A binder for this site on an ArsR/SmtB family metalloregulator, a transcription factor from Protofrankia, has to satisfy a chemically mixed surface. The target's helices present leucine, valine and tryptophan side chains that favor a nonpolar partner. Beside them lie acidic and basic groups and a stretch of strand, which give up their water willingly only if something replaces it. Our binder is a nanobody, which must meet these demands with its CDR loops. All structures and outcomes here are predictions, with no measured affinity behind them.

The target sequence is: MGDDRLHEFFAVLASRRRRDLLERLRESDATVGELAEWYKADVQAVSEDLMMLEQAGLVSRREEAHRSLMHLNAEVFDLMTGWIEQVRPRVERRDQETPRRPLGDP

The starting nanobody is: QVQLQESGGGLVQAGGSLRLSCAASGYQYNATVEGWYRQAPGKEREFVAAIMGQVMVNYADSVKGRFTISRDNAKNTVYLQMNSLKPEDTAVYYCAAKYVKASPYTYWGQGTQVTVSS

This is the structural model for those sequences.
């Protein structure tokens, strides 16, 4: 029970379509209908994928101009990145650049 | 409504340690992200640490290596273990619980004072 969140993250990301939807949302927020049209998939199937991404915390809904837009949650991606950095092995660092782009936000 | 109550603040000498607790109560859906923020006099509230689940954590650069965030699911409580405290850590510390699903919403606690003397 304690780390079901980590399992949930990897399980939802194991889908090619869910990864493609996340990549599209990096460009801009979009409605469920717009994402389904873009991907050329059934609206119900895309809606189910987006609910799974929302349950995992990777996307949320934002109301804008009478539209319900799907939006990426950057903070959740930062948390996942943080865990990866905790477990990755270290290598000797003589010429490497600064290791981090995203850090906690003020 | 969700209510968050911080505890564990106080006065401590530089180099010392404190553990803050944030207990959540009231009717609620599970929070997506929980965290700690702090506000020193005359400054903007700033991020300190966040946790999702029990192992996904993120820290501000200024506290990394010194502070540890953790969560006890059975007690619905989030902790901030603060070690090697410095005078610049002096602030009111607030816990936050964020719900990012259908209507993103953040609940804040009342704050607990942490004062680190030289």

Numbering runs sequentially along each chain, without an antibody scheme. At the start, the binder's CDR2 covers a nonpolar patch that includes target Leu6, Leu79 and Trp83, while CDR3 reaches target Glu54, Asn73 and Glu75. Each design makes substitutions in the incumbent, the best binder so far, and is compared with it.

We begin with p.Thr32Asp + p.Asn58Ser. Thr32, in CDR1, only brushes target Arg5 and Gly57, and Asn58, in the CDR2 region, rests on target Leu79. The pair is predicted to stabilize the complex and becomes the incumbent. Asp32 remains at the fringe of Arg5, while Ser58 meets both Asp78 and Leu79. In CDR3, Val100 gains a backbone hydrogen bond to target Asn73 and Pro104 settles on target Ser60, although Lys101 approaches the like-charged Arg5. An acid near arginine and a smaller side chain against the helix are both plausible gains, but we cannot divide the credit.

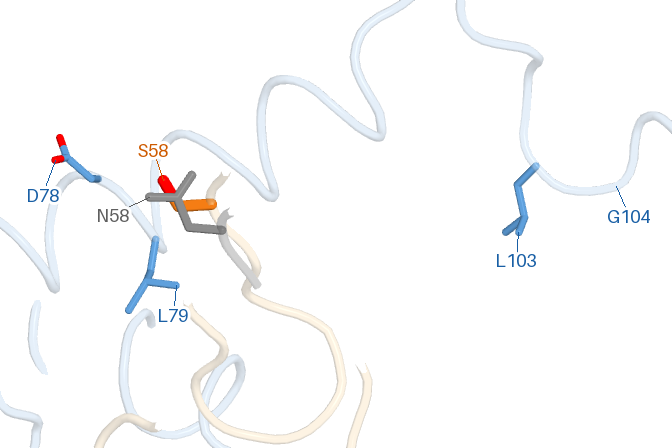
The p.Asn58Ser substitution near target Asp78 and Leu79, with the old side chain gray, the new one orange and target residues blue. Dashes in these pictures mark polar contacts in a single prediction; the discussion ignores those that don't recur across predictions.

Next comes p.Lys98Leu + p.Ala102Gly, both in CDR3. Lys98 lies against target Glu75 and forms a salt bridge with it, and the backbone of Ala102 hydrogen-bonds to target Glu54 and Arg61. This design underperforms severely in silico, with no reliable binding pose. Leucine cannot pair with a carboxylate, which is a likely cost, though this design alone cannot separate the two substitutions.

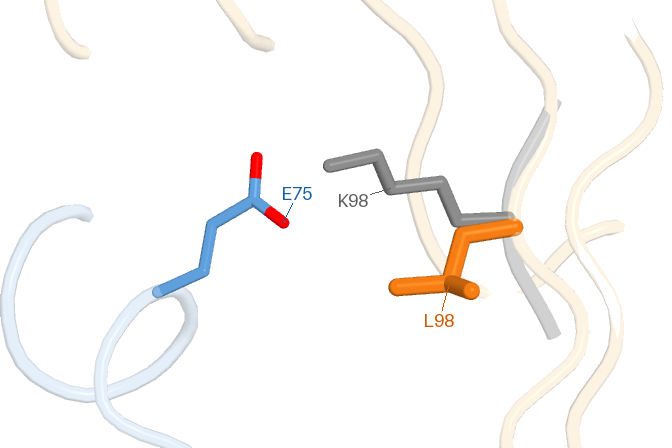
The p.Lys98Leu substitution beside target Glu75, with the variant laid onto the earlier pose.

In p.Asp32Asn, the acid that grazes target Arg5 becomes an amide. The change is predicted to destabilize the complex greatly, and the binder's placement becomes uncertain. Since the two side chains are nearly the same shape, we infer that charge matters, although so light a contact does not explain the size of the loss.

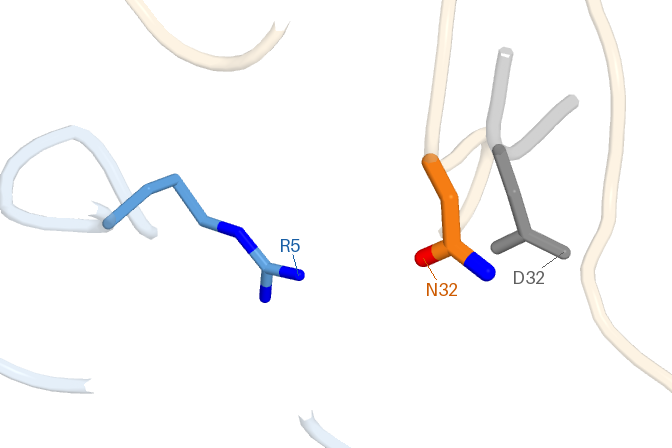
The p.Asp32Asn substitution near target Arg5.

The substitution p.Gly53Gln adds a side chain in CDR2, where glycine makes only glancing contact with target Arg5. In silico it underperforms by a wide margin and yields no dependable pose. There may be no room for a side chain, or the loop may need backbone angles that glycine adopts most easily.

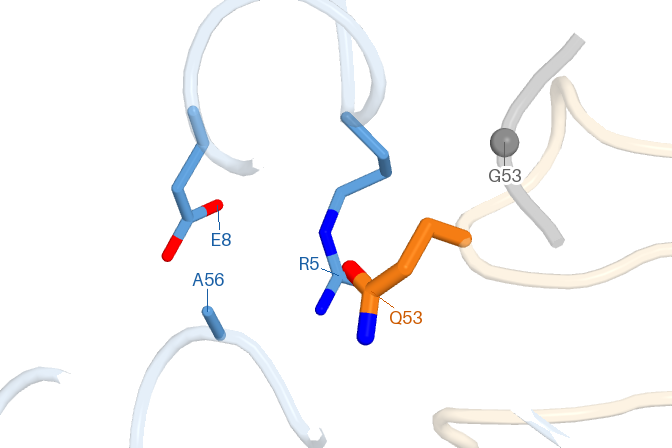
The p.Gly53Gln substitution near target Arg5, Glu8 and Ala56, with the variant overlaid on the earlier pose.

With p.Gly53Arg + p.Lys98His, we replace both the glycine near target Arg5 and the lysine paired with target Glu75. A large destabilization of the complex is predicted, and no pose can be trusted. Either change could be responsible: arginine brings bulk and a like charge toward Arg5, while histidine is shorter than lysine and mostly neutral.

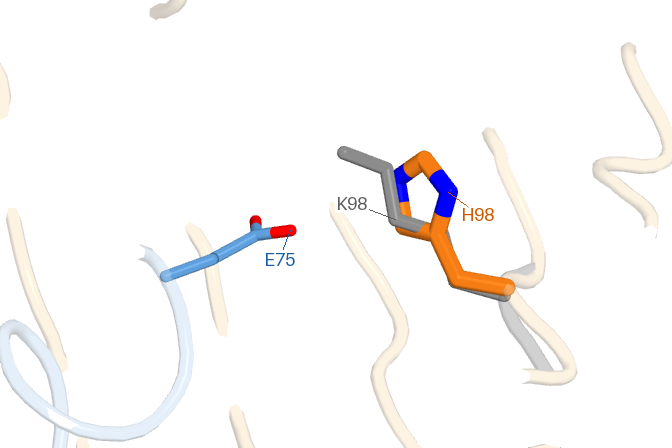
The p.Lys98His substitution beside target Glu75, with the variant superimposed on the earlier pose.

Consider now p.Lys98Arg + p.Ser103Ala. Lys98 is the partner of target Glu75, whereas Ser103, further along CDR3, has no steady contact in this incumbent. The design heavily underperforms in silico, without a well-defined binding mode. Arginine keeps the positive charge, so the site may also require the geometry of lysine's compact ammonium group. Ala103 could share the blame, however.

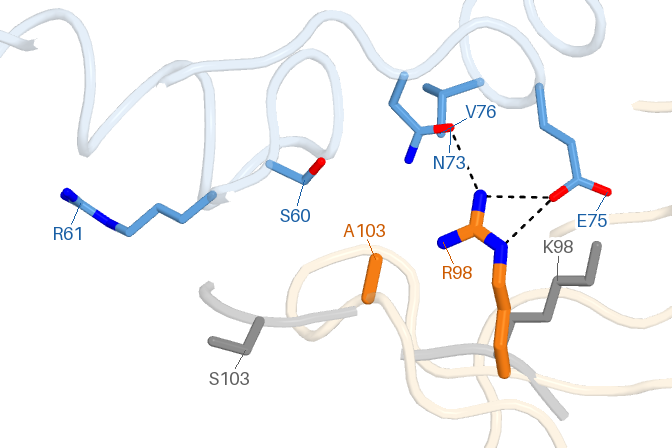
The p.Lys98Arg + p.Ser103Ala substitutions with target Ser60, Arg61, Asn73, Glu75 and Val76.

The pair p.Asp32Trp + p.Ala102Ser alters the acid at the edge of target Arg5 and the alanine whose backbone bonds to target Glu54 and Arg61. It is predicted to destabilize the complex, and its pose is too uncertain to interpret. Trading a small acid for a bulky neutral ring is a reasonable suspect, but serine's contribution is unknown.

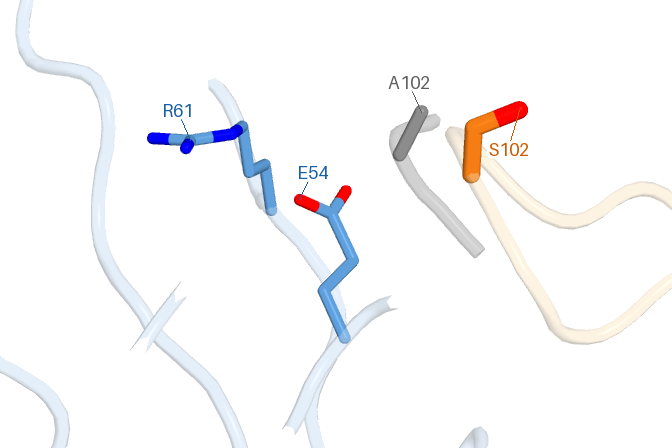
The p.Ala102Ser substitution beside target Glu54 and Arg61.

In CDR2, p.Met52Leu + p.Val55Tyr replaces a methionine nestled against target Arg5, Val76 and Leu79, and a valine resting on target Trp83. This combination underperforms in silico. Leu52 keeps the methionine's partners and adds target Phe9, but Tyr55 only skims Asp3, Leu6, Trp83 and Gln86. The binder also loses the bond from Ala102 to target Glu54 and the contact of Pro104 with target Ser60, while Val100 gains packing against target Asn73. Perhaps the ring fits poorly and shifts the binder, though neither substitution is tested alone.

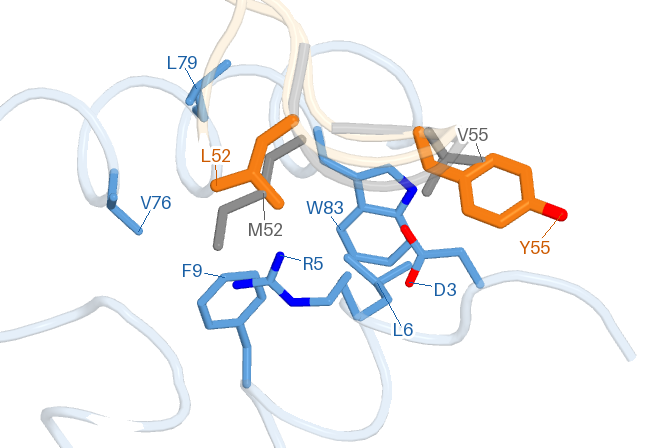
The p.Met52Leu + p.Val55Tyr substitutions among target Arg5, Leu6, Phe9, Val76, Leu79 and Trp83.

By itself, p.Ala102Gly removes a methyl group from the residue that bonds through its backbone to target Glu54 and Arg61. The design outperforms the incumbent in silico and replaces it. Gly102 keeps those bonds, and binder Asp32 now forms a salt bridge with target Arg5. Binder Val100 exchanges its hydrogen bond to target Asn73 for packing. Glycine may let the loop settle more comfortably against the strand. The result also points to Leu98 as the problem in the earlier pair that contained Gly102.

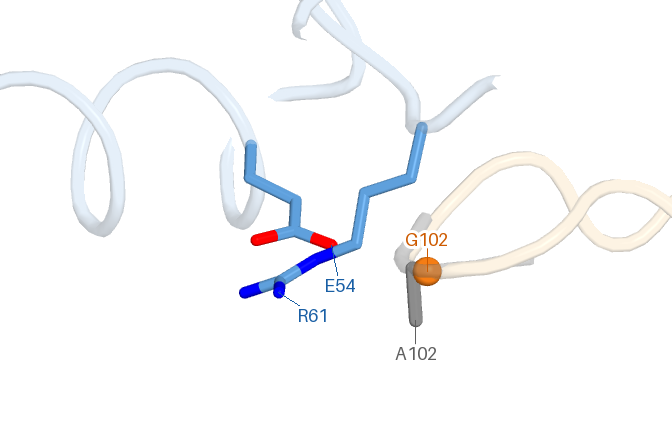
The p.Ala102Gly substitution beside target Glu54 and Arg61.

With p.Lys98Pro, the side chain that pairs with target Glu75 becomes a small ring. The prediction is a severely destabilized complex with no credible pose. Proline removes the charge and also constrains the backbone, so both the lost salt bridge and a distorted CDR3 are likely causes.

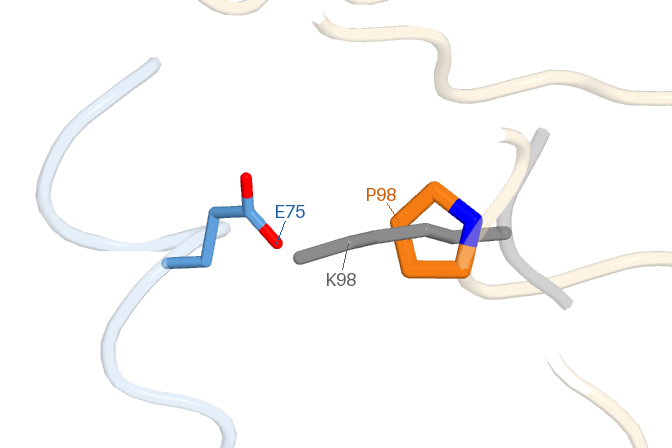
The p.Lys98Pro substitution beside target Glu75, with the variant placed on the earlier pose.

The substitution p.Asp32Ser acts on the aspartate now salt-bridged to target Arg5. It underperforms in silico. Ser32 merely brushes target Arg5 and Gly57. Binder Met52 and Ser58 lose their hold on target Leu79, and Ser58 also leaves Asp78. New contacts, from binder Met56 to target Trp83 and from binder Tyr99 to target Asn73 and Val76, evidently do not compensate. As with asparagine, a neutral polar group seems a poor replacement for the charge.

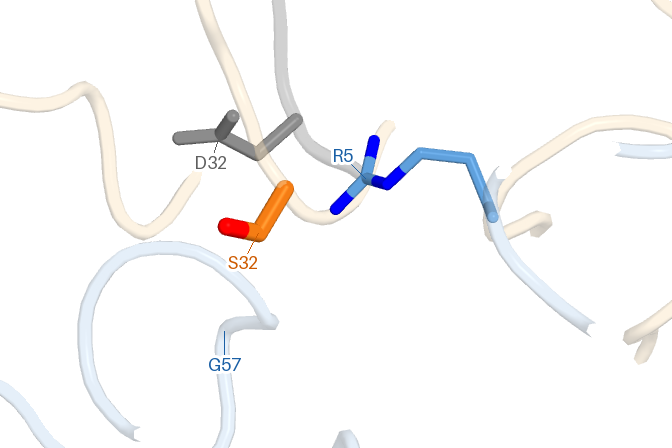
The p.Asp32Ser substitution near target Arg5 and Gly57.

In p.Val57Ser + p.Ser103His, both original residues are peripheral: binder Val57 skims the target helix from Asp78 to Gln86, and Ser103 now lightly meets target Arg61 and Glu63. The design performs about equally in silico, so the incumbent stays. Ser57 hydrogen-bonds to Gln86, and His103 lies against Arg61 and Glu63 with a hydrogen bond to the latter, but the salt bridge from binder Asp32 to target Arg5 disappears. Gains and losses may cancel, and exposed hydrogen bonds often add little because water serves nearly as well.

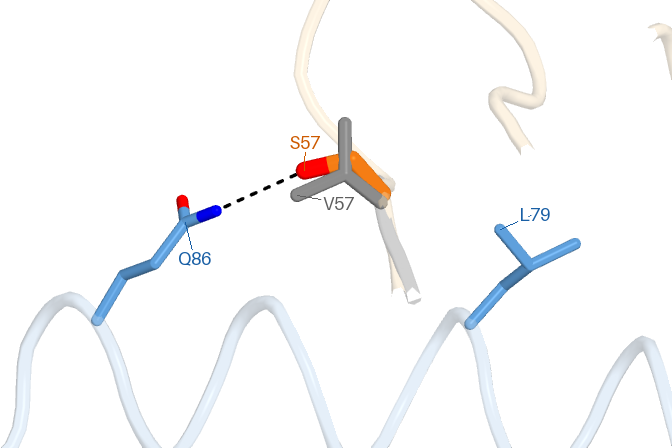
The p.Val57Ser substitution near target Leu79 and Gln86.

The substitution p.Ser103Val puts a branched hydrocarbon in place of the serine that grazes target Arg61 and Glu63. It is predicted to stabilize the complex, giving a new incumbent. Val103 sits against both residues, and binder Val100 gains a backbone hydrogen bond to target Ser60. Charged side chains have nonpolar stems that valine can cover, and its preference for an extended backbone may also help align CDR3 with the target strand.

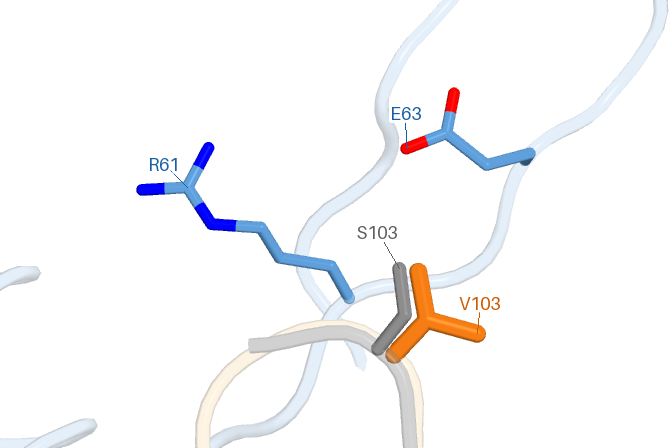
The p.Ser103Val substitution beside target Arg61 and Glu63.

We turn to p.Val100Thr + p.Gly102Leu. Val100 contacts target Asn73 and bonds to Ser60, while Gly102 makes the backbone bonds to target Glu54 and Arg61. In silico, the pair underperforms drastically. Thr100 retains only faint contacts and loses the Ser60 bond. Leu102 keeps its backbone bonds and leans on Arg61, but binder Val103 loses its contact with that arginine. The leucine may be crowding its neighbors out of position.

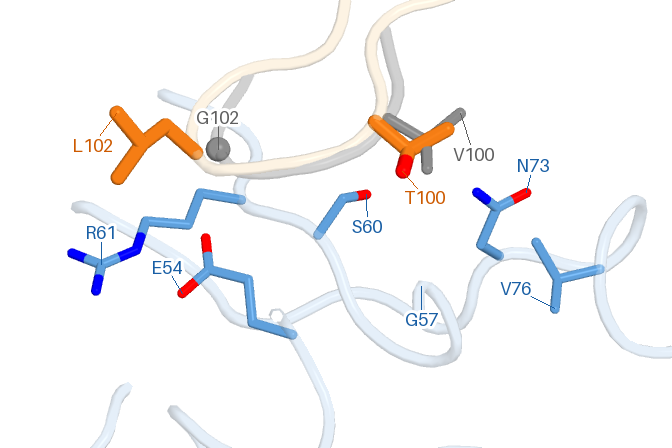
The p.Val100Thr + p.Gly102Leu substitutions with target Glu54, Ser60, Arg61 and Asn73.

The design p.Val57His + p.Gly102Asp changes the valine loosely adjoining target Leu79, Gly82, Trp83 and Gln86, along with the glycine bonded to target Glu54 and Arg61. It is predicted to destabilize the complex. His57 hydrogen-bonds to Gln86, and Asp102 keeps the backbone bonds and adds a salt bridge to Arg61. However, its carboxylate also lies near target Glu54 and Glu63, and binder Met56 loses contact with target Met80. Repulsion may outweigh the new ion pair, although His57 cannot be cleared.

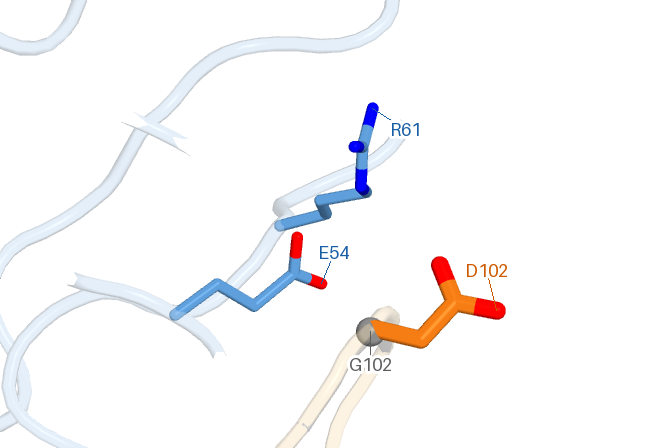
The p.Gly102Asp substitution beside target Glu54 and Arg61.

Alone, p.Val100Thr exchanges a methyl for a hydroxyl on the residue that touches target Asn73 and bonds to Ser60. The predicted stability of the complex is essentially unchanged, and the incumbent remains. Thr100 keeps the backbone bond but not the packing against Asn73, suggesting that this packing matters little. Leu102 is therefore the likelier cause of the large loss in the earlier pair.

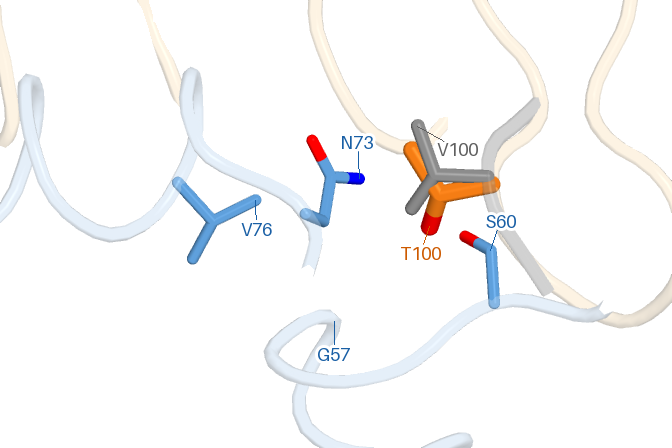
The p.Val100Thr substitution among target Gly57, Ser60, Asn73 and Val76.

In p.Val55Gly + p.Val100Tyr, the first valine lies against target Leu6 and Trp83, and the second engages target Ser60 and Asn73. The design underperforms the incumbent in silico. Gly55 has only a tenuous approach to Trp83 and Gln86. Tyr100 keeps the Ser60 bond, contacts Asn73 and Val76, and hydrogen-bonds to Glu75. Uncovering the nonpolar patch probably costs more than tyrosine returns, though the ring could carry a penalty of its own.

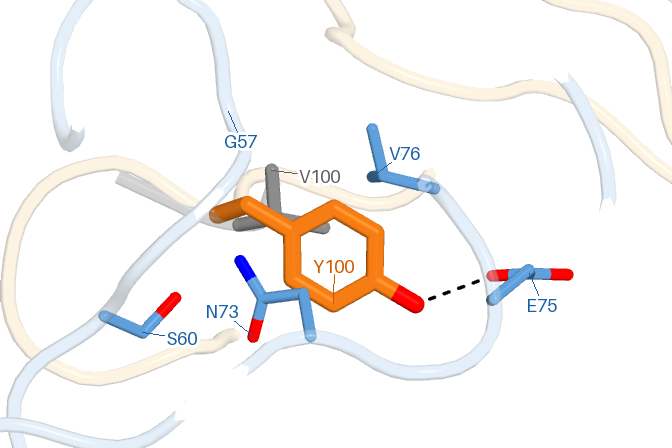
The p.Val100Tyr substitution among target Ser60, Asn73, Glu75 and Val76.

The best design overall is p.Thr32Asp + p.Asn58Ser + p.Ala102Gly + p.Ser103Val. It far outperforms the starting nanobody in silico, and its interface is modelled with confidence.

Its sequence is: QVQLQESGGGLVQAGGSLRLSCAASGYQYNADVEGWYRQAPGKEREFVAAIMGQVMVSYADSVKGRFTISRDNAKNTVYLQMNSLKPEDTAVYYCAAKYVKGVPYTYWGQGTQVTVSS

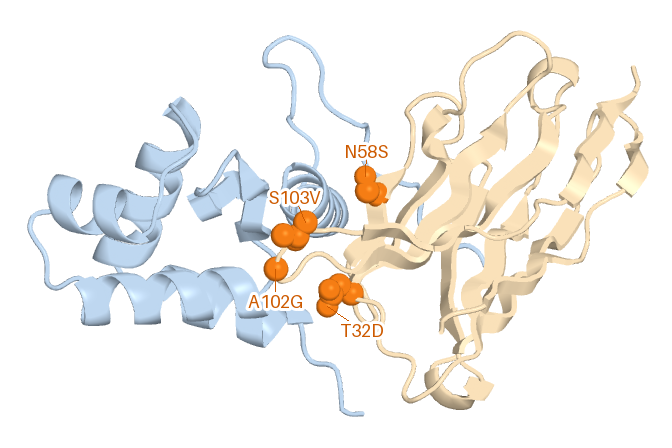
The whole final complex, with the target pale blue, the binder pale orange and side chains that differ from the start as orange spheres.

What, then, do the predictions favor against this target? On the patch around target Leu6, Val76, Leu79, Met80 and Trp83, they favor moderately sized nonpolar side chains, supplied by binder Val33, Met52, Val55 and Met56, with a small Ser58 alongside. They favor lysine at binder position 98 opposite target Glu75, since every design that replaces it fares far worse. Near target Arg5 they favor Asp32, even though its salt bridge appears in only some models, and a Gly53 left as it is.

Along target Ser60 to Glu63, they favor backbone hydrogen bonds from CDR3: valine or threonine at binder position 100, glycine at 102, and valine at 103 to cover target Arg61 and Glu63, with binder Lys101 and Pro104 completing the contact. The changes to avoid are neutralizing position 32 or 98, adding a large side chain at 53 and, on the weaker evidence of paired substitutions, putting bulk or an acid at 102 or making 55 much larger or smaller. Extra hydrogen bonds at the rim, such as those to target Gln86, bring no predicted gain in the designs that make them.